# Fitting a minibinder to a nucleotidyltransferase domain

A surface that mixes exposed hydrophobic side chains with acidic and basic patches poses a chemical problem: a binder must cover the greasy parts without burying charges that have no partner. The target here, a polymerase beta nucleotidyltransferase domain-containing protein, presents such a surface to a 78-residue minibinder. All structures are modeled, and the effects on binding are estimates that no experiment has tested.

Target sequence: MEEVLKDVVDRIVKTVNPDKIILFGSRSKGKAGFNSDYDLLVLKSGINNRRALAQQLYKNLVDVPAAVDILVDTPEKIERYQTSQGLVYAEAAKGLVVYER

Starting binder: MSELERLLAEALGISAEDAETVRKVIFKATIAAQRKPSHPVEVEVTLSDGSRLLITGDIDKDKDLMAYRIERRPPRLN

Predicted starting complex, target first:
């Protein structure tokens, strides 16, 4: 578990050099079951195309032996919308910080 | 119980367990929408009492965020 998470984080950092990575969902709360995904919020300033960045990350994670779900955005967007229409992102941002520049 | 789960339970009048189910569906839909070409997302959730919710989501172009609408569906007739 921890080794897989460390490998995923290292790959993400190498690929995109993010400002922060946050683990959210069931694994962040210690309630992970056997088939639980790693749900990660990857924050990076200056993103022009969130979809393309996410596709690049998934490409570099294809052979990781775990289900990994990645949500990509800027720190500014999360801060701006954390109390309103961004409830999903605000909830994810409250997860466990597993990497910070 | 997360804050989002609490808000869902209060707004929809559903149990905490059902609110967790709805939150997980919304999280997965949001993640999936980032991976694929933008199309409205439509998911039906069956609650513990057999009632059904229709969750539809689409990009709010002004904020570049997913916006969700949740509608209660009538129970199925036997």
């Amino acid at each position: 578990m921890e080794e897989v998470l460390k490998d995923v984080v290292d790959r993400i950092v190498k690929t995109v050099n993010p400002d922060k990575i946050i683990l959210f969902g069931s694994r962040s709360k210690g309630k992970a079951g056997f088939n639980s995904d790693y749900d990660l919020l990857v924050l990076k300033s200056g993103i022009n195309n969130r979809r393309a960045l996410a596709q690049q990350l998934y490409k570099n994670l294809v052979d990781v032996p775990a289900a990994v779900d990645i949500l990509v955005d800027t720190p500014e967007k999360i801060e701006r919308y954390q109390t309103s229409q961004g409830l999903v992102y605000a909830e994810a941002a409250k997860g466990l910080v597993v990497y910070e520049r | 119980m997360s804050e989002l789960e609490r808000l869902l339970a209060e707004a929809l009048g559903i149990s905490a367990e059902d609110a967790e189910t709805v939150r997980k569906v919304i999280f997965k839909a949001t993640i999936a929408a980032q991976r694929k070409p933008s199309h409205p997302v439509e998911v039906e959730v069956t609650l513990s009492d057999g009632s059904r919710l229709l969750i539809t989501g689409d990009i709010d172009k002004d904020k570049d965020l997913m916006a969700y609408r949740i509608e209660r569906r009538p129970p199925r007739l036997n």

Each step mutates the running best and is compared with it. Mutations always refer to the binder, and the target's residues are marked as such.

## The loop around D64 and the second helix

Problem 1. What does K63P+A67P do to the starting design?

Solution. Predicted affinity decreases. Binder K63 originally lies against target Y81 and Q85, while A67, in the third strand, has no steady partner. The variant cannot be placed reliably, perhaps because prolines restrict the backbone and remove its amide hydrogens.

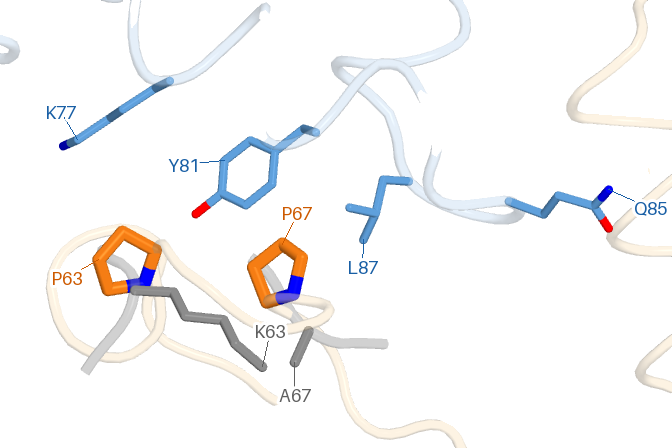
K63P+A67P near target K77, Y81, Q85 and L87, with old side chains gray, new ones orange and target residues blue. Dashes in these pictures mark polar contacts in a single prediction; the text goes by what most predictions agree on, which may be fewer bonds.

Problem 2. How does L4V+D64E fare?

Solution. The pair is predicted to be deleterious, and its binding mode is uncertain. Binder L4, in the first helix, touches target L87 and E91, and D64 forms salt bridges and backbone hydrogen bonds with target R50 and K77. Both mutations preserve chemical character, so side-chain length may matter at either site.

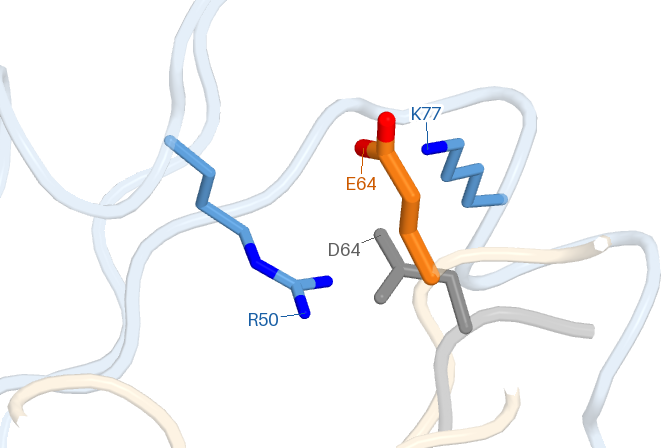
D64E beside target R50 and K77.

Problem 3. What follows from K24F+H39G+I59D?

Solution. Predicted binding is essentially unchanged. Previously idle positions find partners: binder F24 meets target F34, the G39 backbone hydrogen-bonds to target R51, and D59 pairs with target R50 and R51. However, the binder shifts and loses contacts with target D37, Y81 and V88, which may cancel the gains. The starting design stays.

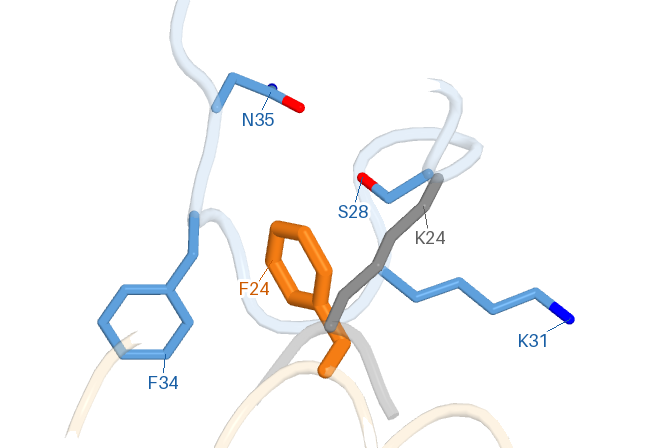
K24F near target S28, K31, F34 and N35.

Problem 4. How does Q34Y+D64E compare?

Solution. Predicted binding is reduced, and no dependable pose emerges. Binder Q34, in the second helix, rests on target L71 and V72 and hydrogen-bonds to the target's V72 backbone and Y89. A bulky tyrosine may not reproduce that fit, but D64E, shared with step 2, could also be responsible.

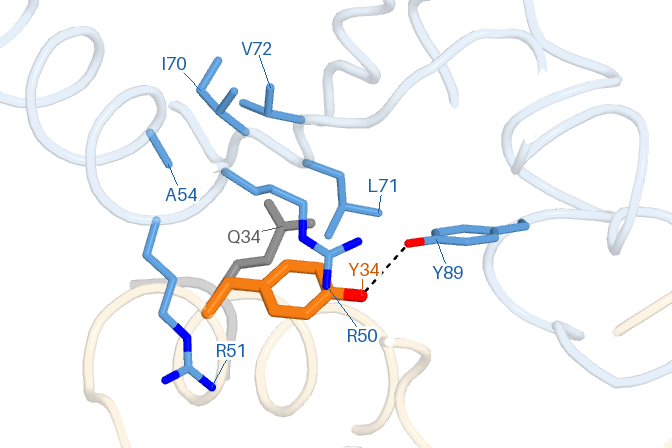
Q34Y among target R50, R51, L71, V72 and Y89.

Problem 5. What is the effect of L7N+K24F+T30L?

Solution. Predicted affinity increases greatly, and this becomes the running best. As the binder shifts, its F24 settles against target S28 and K31, where lysine had no steady contact. Binder L30 keeps threonine's contacts with target L71 and V88 but not Y89, and N7 gives up target L87. Extra nonpolar surface on the second helix plausibly helps, though no single mutation can be credited.

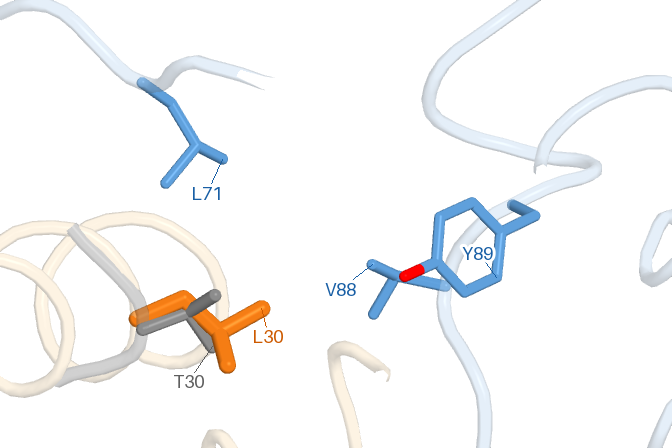
T30L beside target L71, V88 and Y89.

## The target's arginines and hydrophobic patch

Problem 6. What does I59D do alone?

Solution. It is predicted to destabilize the complex. This binder loop position trades packing against target R50 for salt bridges to target R50 and R51, while binder F24 loses target S28 and K31. The new ion pairs may not repay the lost packing and the cost of stripping water from a carboxylate.

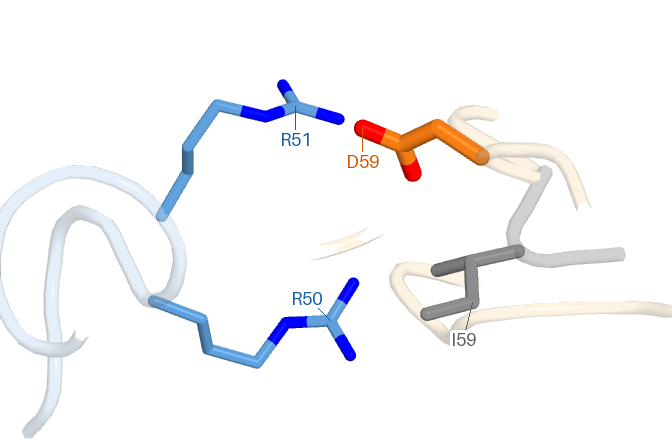
I59D next to target R50 and R51.

Problem 7. Where does F27L+L30Y+D64Y rank?

Solution. It is expected to be a much weaker binder, with no trustworthy placement. In the running best, F27 touches target F24, E91 and A92, L30 touches target L71 and V88, and D64 pairs with target R50 and K77. Lost charge at 64 and crowding at 30 are possible causes.

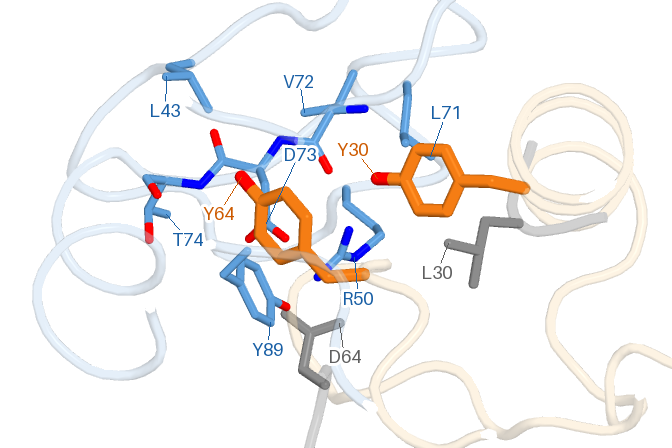
D64Y and L30Y overlaid on the earlier pose, near target R50, L71, V72 and Y89.

Problem 8. What happens with F27Y+R35K?

Solution. The pair is predicted to be neutral and is not kept. Binder Y27 retains the ring, contacts target F24, L71, V88 and E91, and hydrogen-bonds to the target's A92 backbone. Binder position 35 stays positive, exchanging a backbone hydrogen bond to target R51 for packing against target Y58. Similar chemistry may explain the tie.

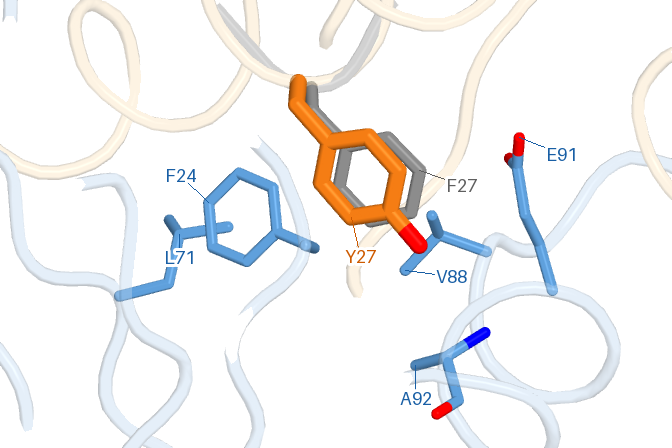
F27Y among target F24, L71, V88, E91 and A92.

Problem 9. How does the complex respond to E20T+R35D+D64P?

Solution. Predicted affinity decreases sharply, leaving the binder's position unresolved. The mutations remove the acids that pair binder E20 with target K31 and binder D64 with target R50 and K77. They also reverse the charge of binder R35, whose backbone bonds to target R51. Poorer charge matching is a reasonable inference.

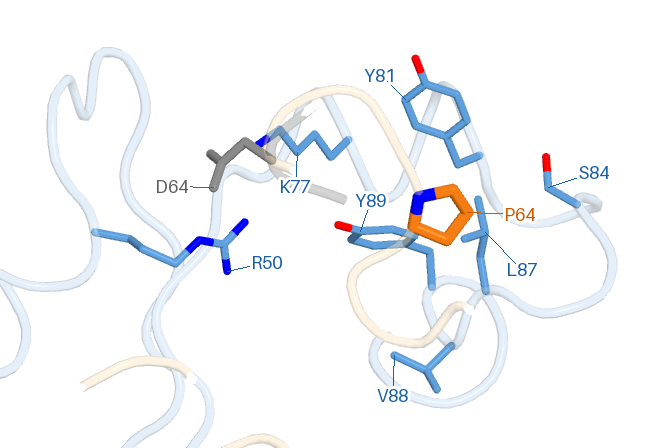
D64P superimposed on the earlier pose, near target R50, K77, Y81 and Y89.

Problem 10. What does Y68K do in the third strand?

Solution. It is predicted to be strongly deleterious. In the running best, Y68 covers target G86, L87 and V88 and shares a backbone hydrogen bond with that glycine. The variant has no reliable pose, but a flexible, charged lysine probably covers this nonpolar surface poorly.

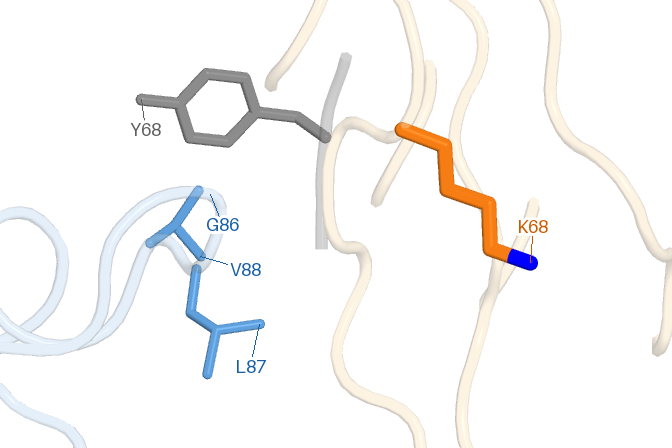
Y68K laid onto the earlier pose, beside target G86, L87 and V88.

Problem 11. What is the result of H39G+I59D?

Solution. Predicted binding is greatly improved, and both mutations join the running best. The backbone of binder G39 hydrogen-bonds to target R51, whereas histidine had no steady contact. Binder D59 replaces packing on target R50 with a salt bridge to target R51, and the shifted first helix meets target L87 and V88.

Comparison with step 6 isolates the benefit of H39G when D59 is present; glycine may let its loop bend toward the arginine. Context appears to matter, since the same pair is part of the tie in step 3, which lacks L7N and T30L.

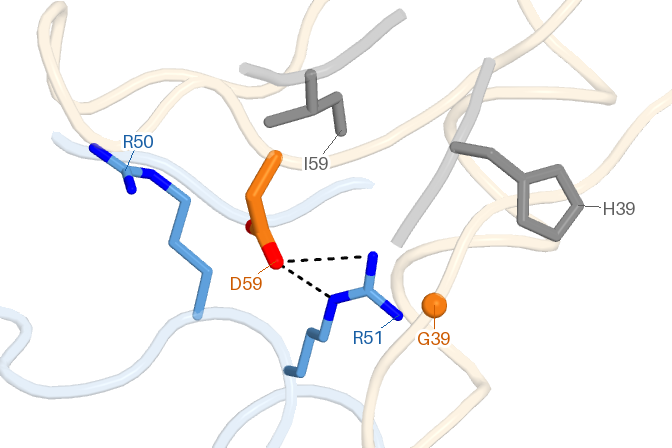
H39G+I59D around target R50 and R51.

## The third strand and the helical face

Problem 12. How does Y68T fare?

Solution. Predicted affinity decreases. Binder Y68 now lies across target S84, Q85 and V88, whereas threonine only grazes target Q85. Together with step 10, this suggests that the site favors the broad face of a ring.

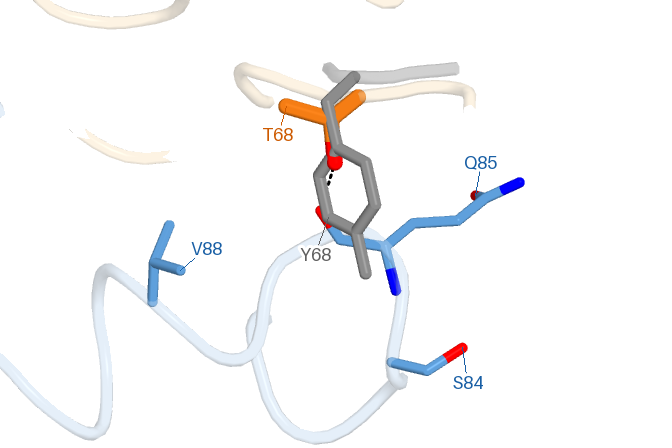
Y68T near target S84, Q85 and V88.

Problem 13. What comes of T21F+A33T+K36Y?

Solution. The variant is expected to be a weaker binder. Its position 21 still lacks a steady partner, and 33 and 36 keep their backbone hydrogen bonds to target R51, so the new side chains add no contacts themselves. Gains and losses elsewhere do not clearly explain the result.

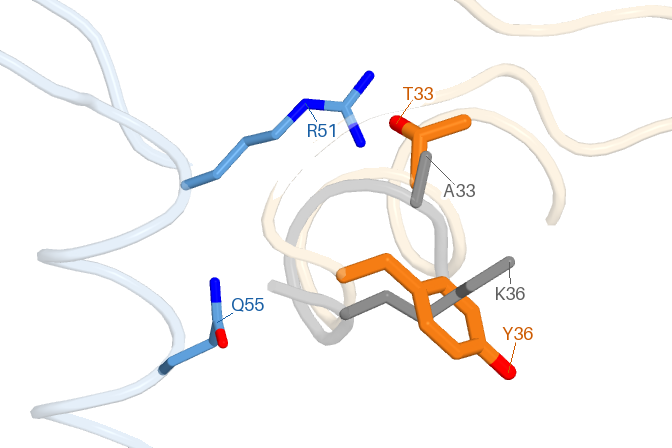
K36Y and A33T beside target R51 and Q55.

Problem 14. What does F24D+M66R do?

Solution. The pair is predicted to destabilize the complex. Binder D24 loses the ring's contacts with target S28 and F34. Binder R66, replacing a loosely engaged loop methionine, packs against target L71 and Y89 and hydrogen-bonds to the target's Y89 and V72 backbone, but sits near the positive target R50. Lost packing, repulsion or both may outweigh the new bonds.

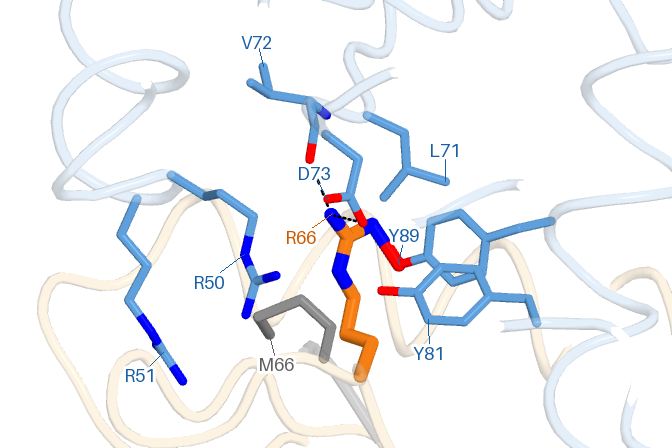
M66R among target R50, R51, L71, V72 and Y89.

Problem 15. How does F24K+K28A+K36P compare?

Solution. Predicted binding is greatly reduced. Binder K24 loses hold of target S28 and F34. Binder A28 still touches target F34 but lacks lysine's hydrogen bond to target S36 and salt bridges to target D39 and D69. Binder P36 exchanges a backbone bond to target R51 for packing against target Q55 and Y58. Any of these losses could contribute.

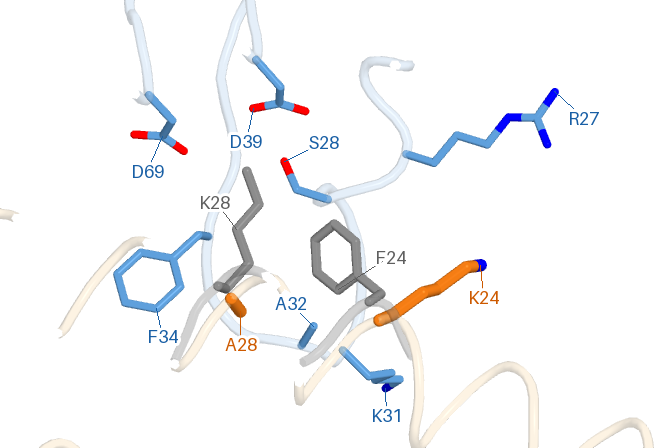
F24K and K28A near target S28, F34, D39 and D69.

## The surface around target L71 and Y89

Problem 16. What is the effect of M66L?

Solution. It is predicted to be beneficial and enters the running best. Methionine only brushes target R50, R51, Q85 and Y89. Leucine nestles against target R50, L71 and Y89, and its backbone hydrogen-bonds to that tyrosine. A branched, uncharged side chain seems to fill this space well, although binder D59 and D64 lose salt bridges to target R51 and R50, respectively.

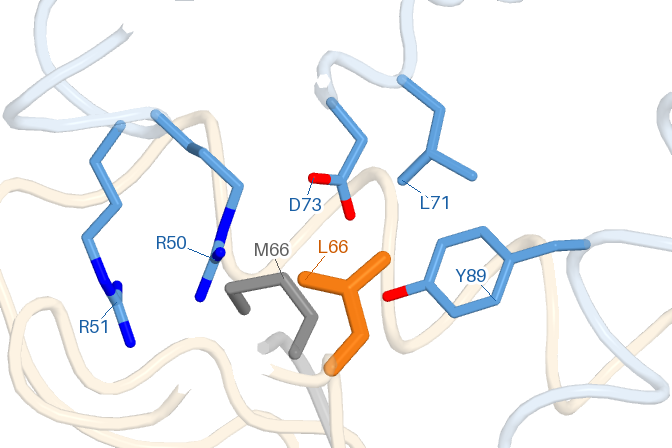
M66L among target R50, R51, L71, D73 and Y89.

Problem 17. What follows from F27E+L66F?

Solution. Predicted binding is about unchanged, so the running best stays. Binder E27 keeps target F24 but loses target L71, V88, E91 and A92. Binder F66 retains the backbone bond to target Y89 and leans on target R50 and R51, while D64 regains its salt bridge to target R50. The contacts do not settle why so much lost packing is tolerated.

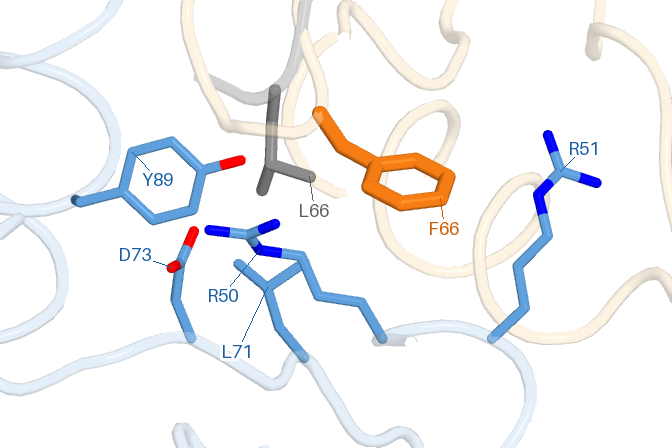
L66F among target R50, R51, L71, D73 and Y89.

Problem 18. Where does N7S+A33L+D64Y rank?

Solution. Predicted affinity decreases steeply, and the binder moves. Its position 7 still touches target L87, and 33 keeps its backbone bond to target R51. Binder Y64 merely rests on target Y81, without aspartate's salt bridge to target K77 or hydrogen bonds to target R50, K77 and Y81. That makes D64Y the likeliest cause, though it is not isolated.

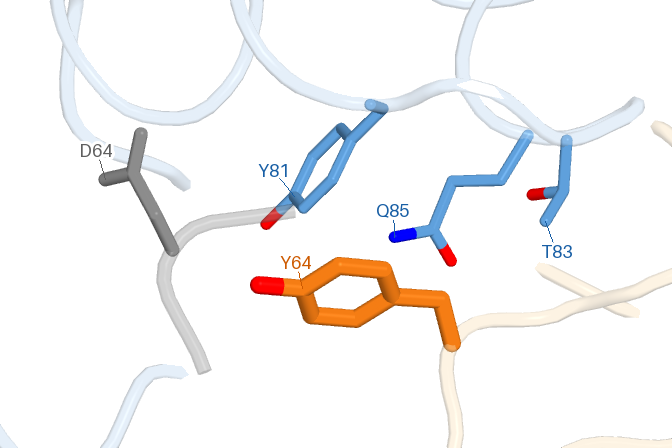
D64Y near target Y81, T83 and Q85, with the old binder laid onto the new pose.

Problem 19. What happens with L4F+F24K+F27A?

Solution. The combination is predicted to be strongly deleterious. Binder F4 contacts target Q85 and V88, where leucine reaches target L87, V88 and E91. Binder K24 and A27 make no steady contacts, abandoning the patches around target F34 and target F24, respectively. Removing both rings probably leaves too little packing along the second helix.

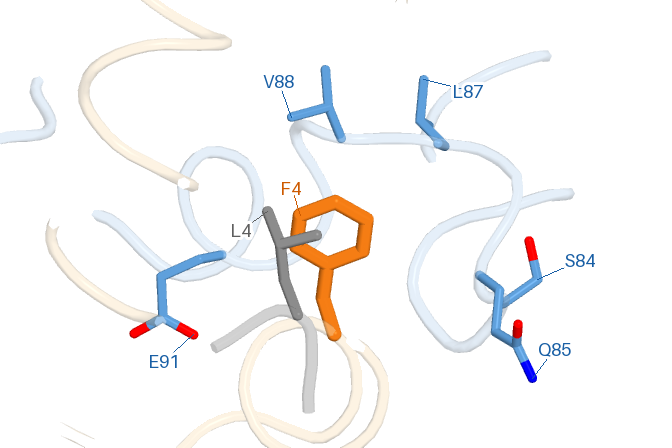
L4F near target S84, Q85, L87, V88 and E91.

## The whole interface

The overall best is the design from step 16, carrying L7N+K24F+T30L+H39G+I59D+M66L. Its interface is modeled with confidence, and it is expected to be a much stronger binder than the start.

Final binder: MSELERNLAEALGISAEDAETVRFVIFKALIAAQRKPSGPVEVEVTLSDGSRLLITGDDDKDKDLLAYRIERRPPRLN

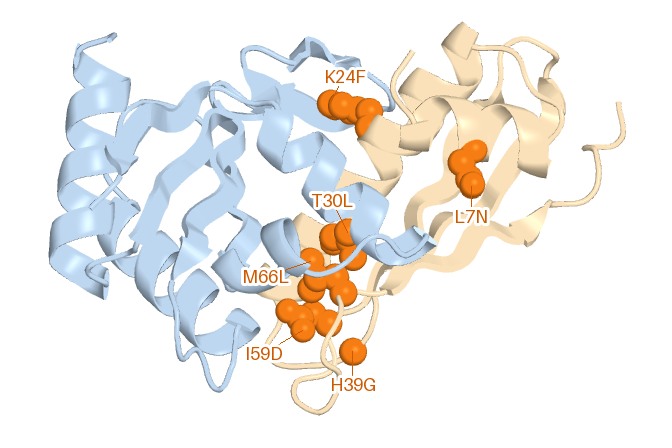
The final complex, with the target pale blue, the binder pale orange and side chains that differ from the start as orange spheres.

For packing, the predictions favor aromatic rings at binder position 24, against target S28, K31 and F34, and at 68, against target Q85 and V88. They favor leucine at 66, beside target L71 and Y89. Binder L4, F27 and Q34 extend this surface, although 27 accepts tyrosine or glutamate in the combinations tried. Binder N7 and L30 are supported only as a group with F24.

For polar contacts, the predictions favor binder K28 facing target D39 and D69, binder D64 facing target R50 and K77, and binder G39 together with D59 at the target's R50 and R51. Every variant that replaces D64 has lower predicted affinity, though each also carries other mutations.

The predictions disfavor lysine or threonine at 68 and D59 without G39. On evidence from combined mutations only, they also argue against a charge at 24, arginine at 66, and prolines in or beside the contacting loops.